# Nanobody designs against endoribonuclease YbeY

The target is endoribonuclease YbeY from a Gammaproteobacteria bacterium.

Target sequence: MKIAAEIQFASSSQDLPSESDIEDWIRETLCEGGRDRAELTIRVVDEEEITSLNSRYRHCNSPTDVLAFPHQLPGEIETDLLGDVVVCAGVVNEQAIKYQVDRQAHWARIIAHGILHLLGFDHEQPQSTLVMETAESAILSRLGLRHPELHGHAS

Starting nanobody, numbered sequentially along the chain: QVQLVESGGGLVQAGGSLRLSCAASGSSFIYYALGWYRQAPGKQRELVATINIFGSIHYADSVKGRFTISRDNAKNTVYLQMNSLKPEDTAVYYCRHATLGGDGYGGYWGQGTQVTVSS

All complex structures here are computed, and every effect on binding is inferred from them rather than measured.

## F29S and A98E

Neither F29 in the binder's CDR1 nor A98 in CDR3 makes a steady contact with the target. Changing both gives a predicted gain, and the design becomes the incumbent. S29 stays out of contact, while E98 hydrogen-bonds to target H71. Binder I30 and Y32 also settle against the target, so the benefit may come partly from a repositioned CDR1.

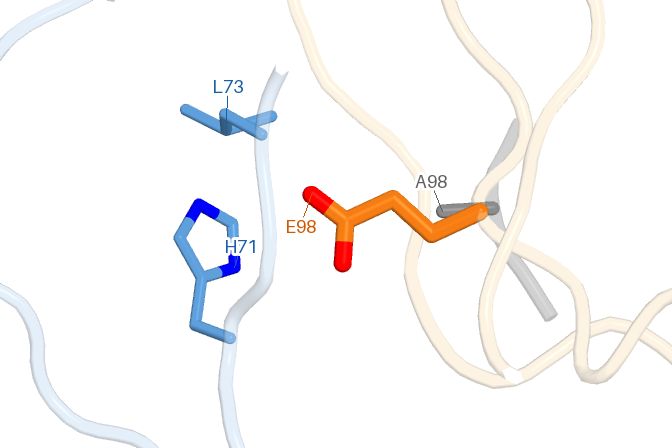
A98E beside target H71 and L73, with the old side chain in gray, the new one in orange and target residues in blue. Each close-up shows one of several predicted models, with close polar atoms joined by dashes; the text goes by what most predictions agree on, which may be fewer bonds.

## I30G and E98D

Binder I30 rests against R56 and Y57 on a target helix, and E98 bonds to target H71. The design with both shortened comes out ahead in the prediction and is carried forward. G30 only grazes Y57, and D98 only grazes H71 and L73. Binder F54 reaches target F69, but the contacts do not clearly explain the gain.

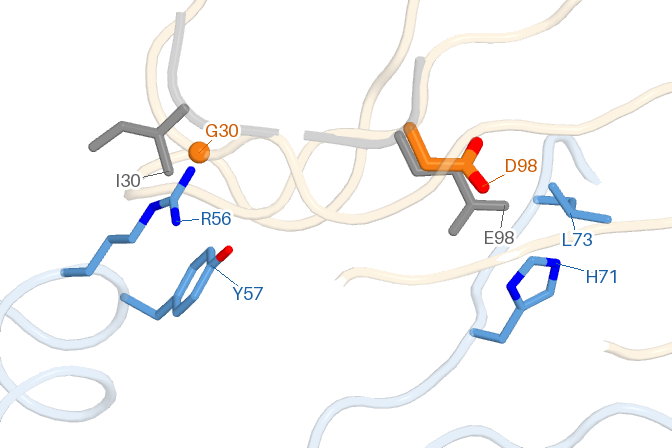
I30G and E98D with target R56, Y57, H71 and L73.

## Y32L and S56N

Binder Y32 lies against target Y57 and F69 and hydrogen-bonds to D84. In CDR2, S56 bonds to Q8 and T41 on the target's strands. The result is a large predicted loss. L32 keeps the nonpolar contacts but has no hydroxyl for D84. N56 retains the serine's bonds, yet binder F54 loses its backbone bond to Q8, possibly because the larger neighbor displaces it.

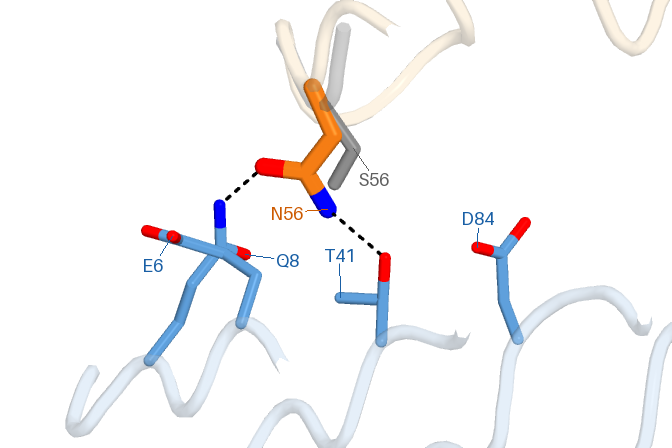
S56N with target E6, Q8, T41 and D84.

## N52H and S56I

In the binder's CDR2, N52 hydrogen-bonds to target D84, and S56 to Q8 and T41. This design falls far behind the incumbent in the prediction. H52 bonds to both D84 and H71, but I56 offers T41 only nonpolar contact. The bonds from binder Y32 to D84 and from F54 to Q8 also disappear, suggesting that the added bulk disrupts this polar network.

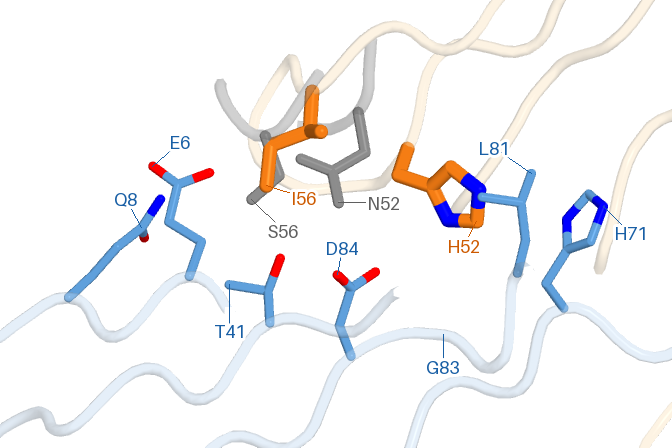
N52H and S56I with target E6, Q8, T41, H71, L81, G83 and D84.

## Y32W and F54Y

Binder Y32 touches target Y57, F69 and D84. F54, in CDR2, sits among target R43, L53, F69, D84 and V86, with its backbone bonded to Q8. Enlarging both rings brings a large predicted loss. W32 adds contact with P70 but gives up the D84 bond. Y54 bonds to E49 while leaving L53, F69, D84 and Q8, and binder S56 loses its bonds too. The new hydroxyl may draw the ring out of position.

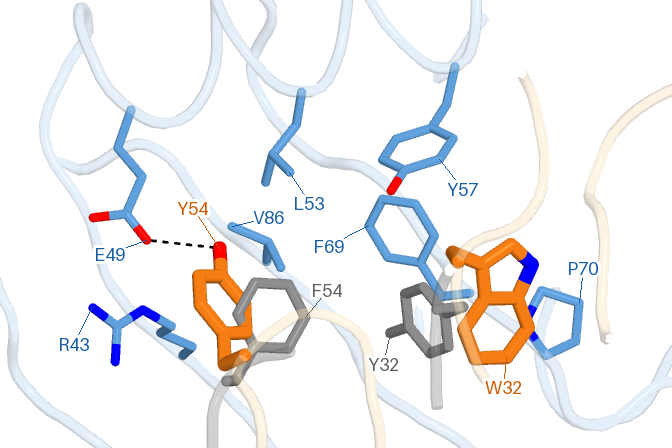
Y32W and F54Y with target R43, E49, L53, Y57, F69, P70 and V86.

## G30A and S56E

Binder G30 lightly brushes target Y57, while S56 bonds to Q8 and T41. With these changes, the design comes out behind in the prediction. A30 gains contact with R56 and Y57. E56 keeps a bond to Q8 but loses T41 and brings a negative charge close to target E6. Repulsion may add to the cost of a longer side chain here.

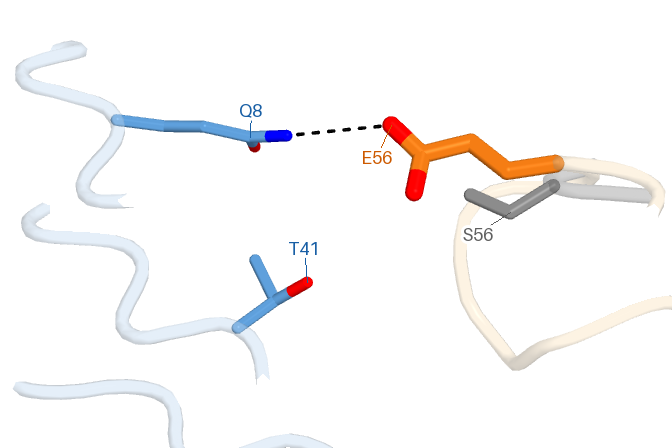
S56E with target Q8 and T41, the old binder overlaid on the new pose.

## F54W and Y105Q

Binder F54 occupies the pocket around target L53 and V86, and Y105 in CDR3 leans on P70 and Q72. A large predicted loss follows. W54 keeps the pocket contacts and bonds to E49, but the backbone bond to Q8 is gone. Q105 only skims Q72. A poorly seated indole and the missing tyrosine ring could each contribute.

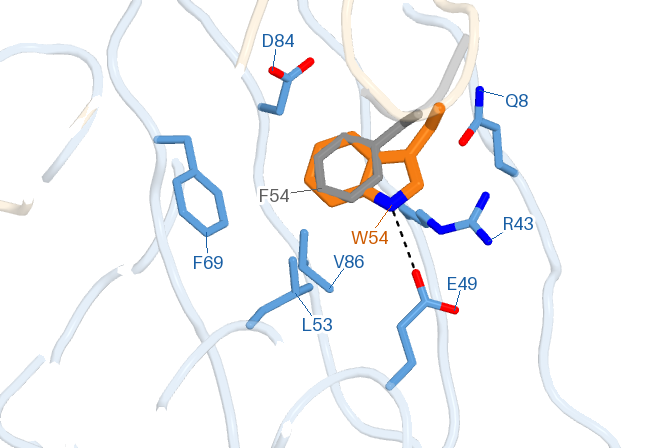
F54W with target Q8, R43, E49, L53, F69, D84 and V86.

## H58Y and L100F

In the binder's CDR2, H58 contacts target E39 and L81 and hydrogen-bonds to E39. L100, in CDR3, touches target Y57 and F69. The pair yields a predicted gain over the incumbent and replaces it. Y58 still covers E39 and L81 but now bonds to T79, while F100 extends to P70. The larger rings plausibly cover more of these surfaces, though their separate effects are unknown.

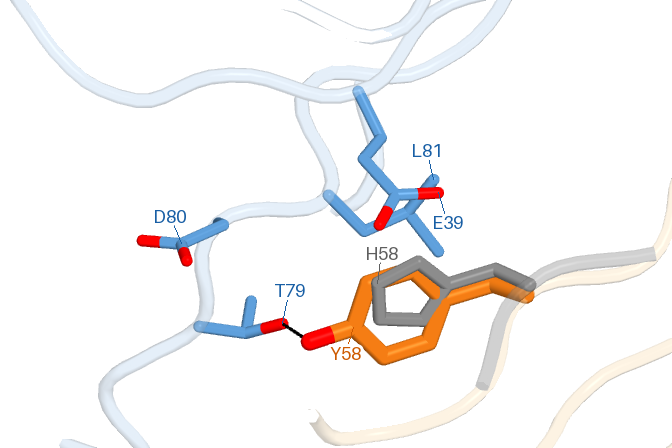
H58Y with target E39, T79, D80 and L81.

## S56L and Y58M

Binder S56 bonds to target Q8 and T41, and Y58 lies over E39 and L81 with a bond to T79. The prediction puts this design behind. L56 makes only faint contact with E6 and T41, and M58 stays on E39 and L81 without the T79 bond. Removing both hydroxyls probably costs more than nonpolar contact returns.

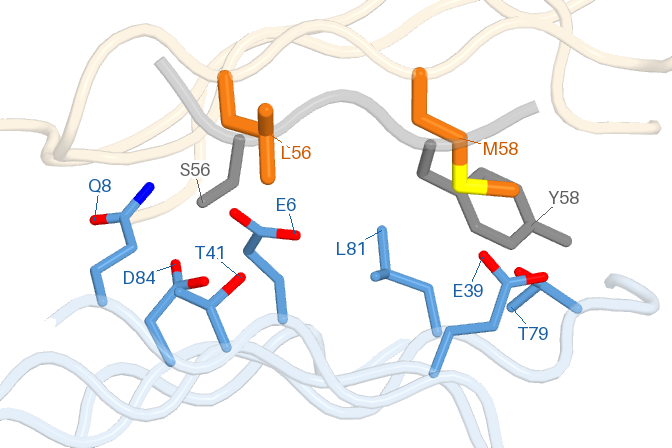
S56L and Y58M with target E6, Q8, E39, T41, T79, L81 and D84.

## T50H and Y105H

T50 in the binder's CDR2 just reaches target L81, while Y105 rests on Q72 and L73. The design comes out level in the prediction, so the incumbent stays. H50 contacts H71 and L81, and H105 trades L73 for a bond to the Q72 backbone. These positions may be tolerant, or the two effects may cancel.

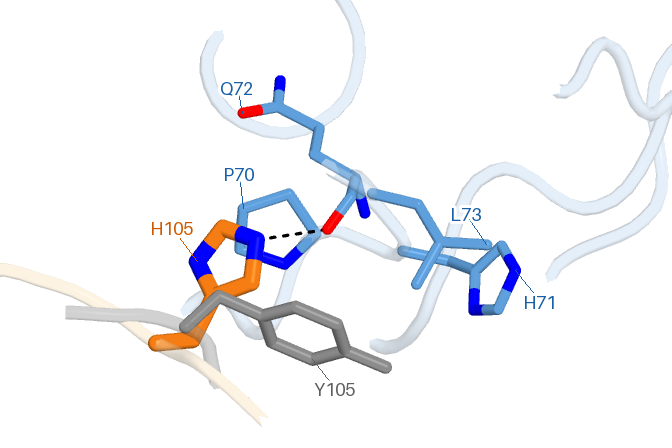
Y105H with target P70, H71, Q72 and L73.

## Y31D and F54V

Binder Y31, in CDR1, bonds through its backbone to target R56 and Y57. F54 contacts target R43, L53, D84 and V86 and bonds to Q8. Here the predicted loss is large. D31 keeps only the Y57 bond. V54 lies against Q8, T41 and R43, apparently too short to reach L53 and V86, and binder Y32 no longer bonds to D84.

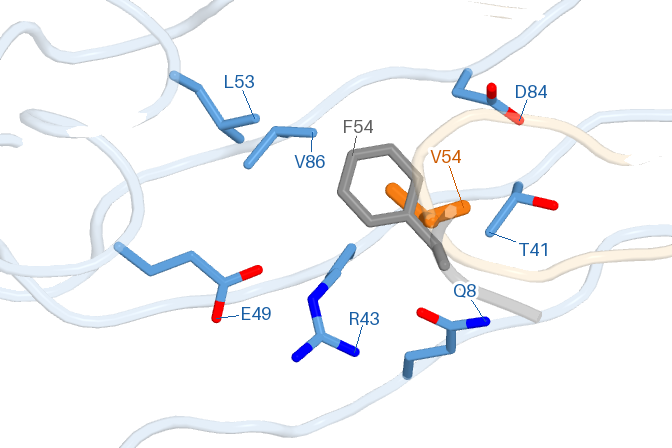
F54V with target Q8, T41, R43, E49, L53, D84 and V86.

## S56L and Y58R

The binder's S56 hydroxyl engages target Q8 and T41, and Y58 engages E39, T79 and L81. Replacing them gives a predicted loss. R58 forms a salt bridge with E39 and bonds to T41 and the L40 backbone, while L56 rests against E6. These additions apparently fail to offset the lost serine bonds, the T79 bond and the link from binder Y32 to D84.

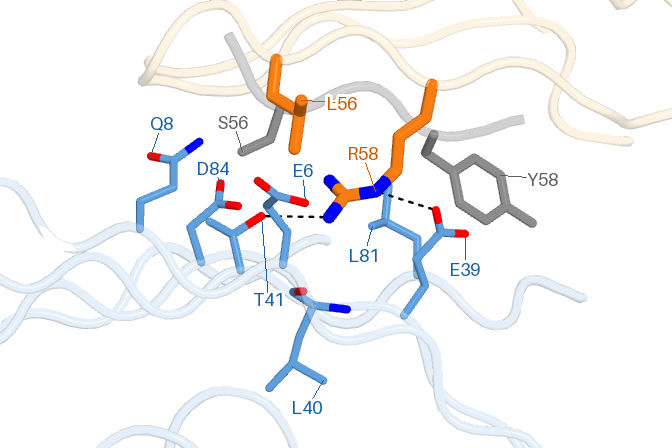
S56L and Y58R with target E6, Q8, E39, L40, T41, L81 and D84.

## G30L and F54L

Binder G30 sits at the edge of target Y57, and F54 fills the pocket lined by R43, L53, D84 and V86. The double leucine design comes out far behind in the prediction. L30 only brushes Y57 and H59. L54 touches T41, R43 and D84 but misses L53, V86 and the Q8 bond, suggesting that the pocket needs phenylalanine's shape as well as its hydrophobicity.

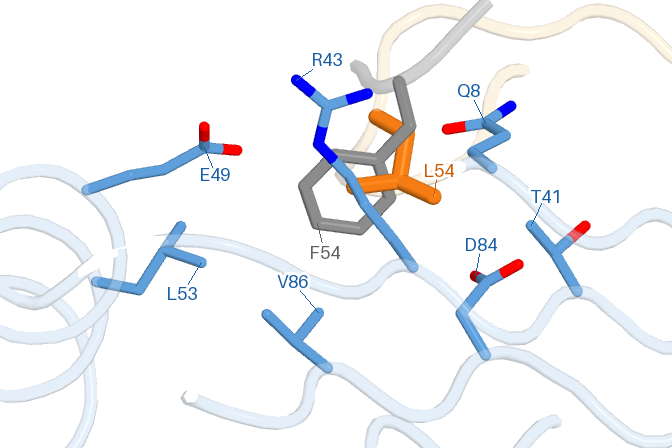
F54L with target Q8, T41, R43, E49, L53, D84 and V86.

## R96L and G102T

In the binder's CDR3, R96 lies against target L73 and G102 grazes H59. These changes produce a large predicted loss. L96 scarcely reaches L73, and T102 has no steady contact. Binder framework residues Y37 and W109 also lose contact with L73 and I77, respectively. The arginine may support the fit to this target loop, although replacing glycine could also strain CDR3.

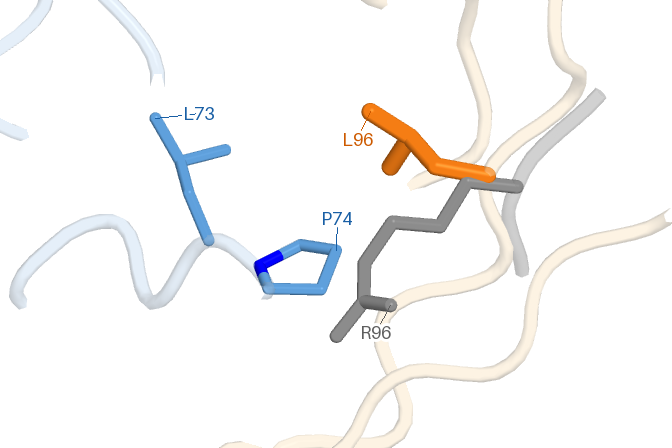
R96L with target L73 and P74.

## Y31K and Y58R

Binder Y31 makes backbone bonds to target R56 and Y57, while Y58 contacts E39, T79 and L81. In the prediction, this design ends up far behind. K31 loses the R56 bond and may be repelled by that arginine, although aspartate here loses the same bond. R58 again pairs with E39, but the T79 bond and the salt bridge from binder D61 to target R37 disappear. Neither change can be blamed alone.

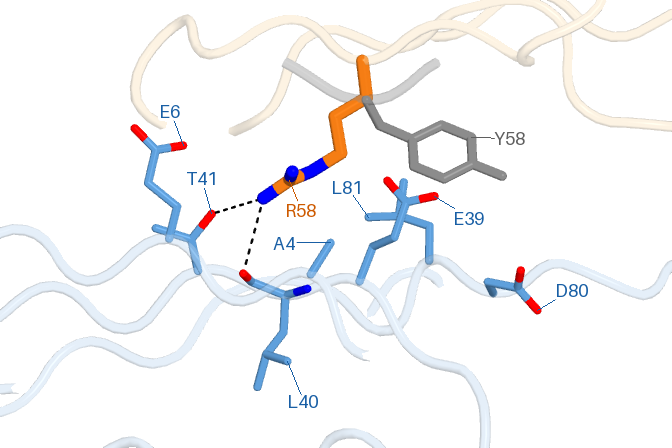
Y58R with target A4, E6, E39, L40, T41, D80 and L81.

## What the predictions favor

The best design carries F29S, I30G, H58Y, A98D and L100F. It comes out far ahead of the starting nanobody in the prediction, with a confidently modelled interface.

Final sequence: QVQLVESGGGLVQAGGSLRLSCAASGSSSGYYALGWYRQAPGKQRELVATINIFGSIYYADSVKGRFTISRDNAKNTVYLQMNSLKPEDTAVYYCRHDTFGGDGYGGYWGQGTQVTVSS

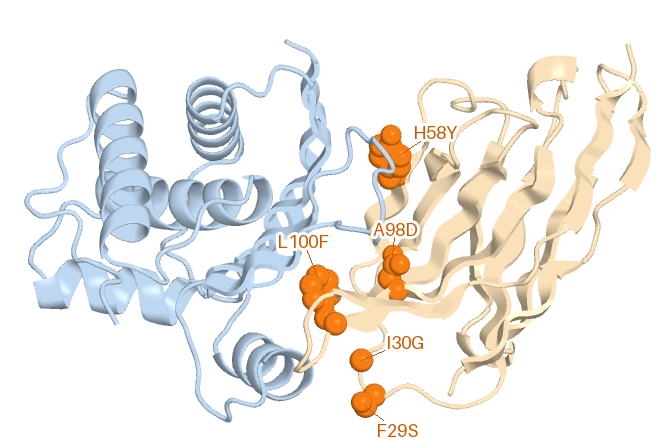
The final complex, with the target in pale blue, the binder in pale orange and side chains that differ from the start as orange spheres.

Because the changes come in pairs, preferences at single positions remain inferences. The predictions favor phenylalanine at binder position 54, set among target R43, L53, D84 and V86 with its backbone bonded to Q8. They also favor a small hydroxyl side chain at 56 for target Q8 and T41. Every design that replaces either residue falls behind.

Binder Y32 and N52 supply hydrogen bonds to target D84, and the Y32 bond is missing from many losing designs. Aromatic rings appear to suit binder position 58, over target E39 and L81 with a hydroxyl for T79, and position 100, against Y57, F69 and P70. Binder Y31 holds the target helix through its backbone, while R96, Y37 and W109 support the loop at L73 and I77.

The predictions argue against resizing binder F54, adding bulk or negative charge at 56, placing a charge at 31, or exchanging Y58 for arginine. A new hydrogen bond or salt bridge does not appear to pay when it comes at the expense of these existing contacts.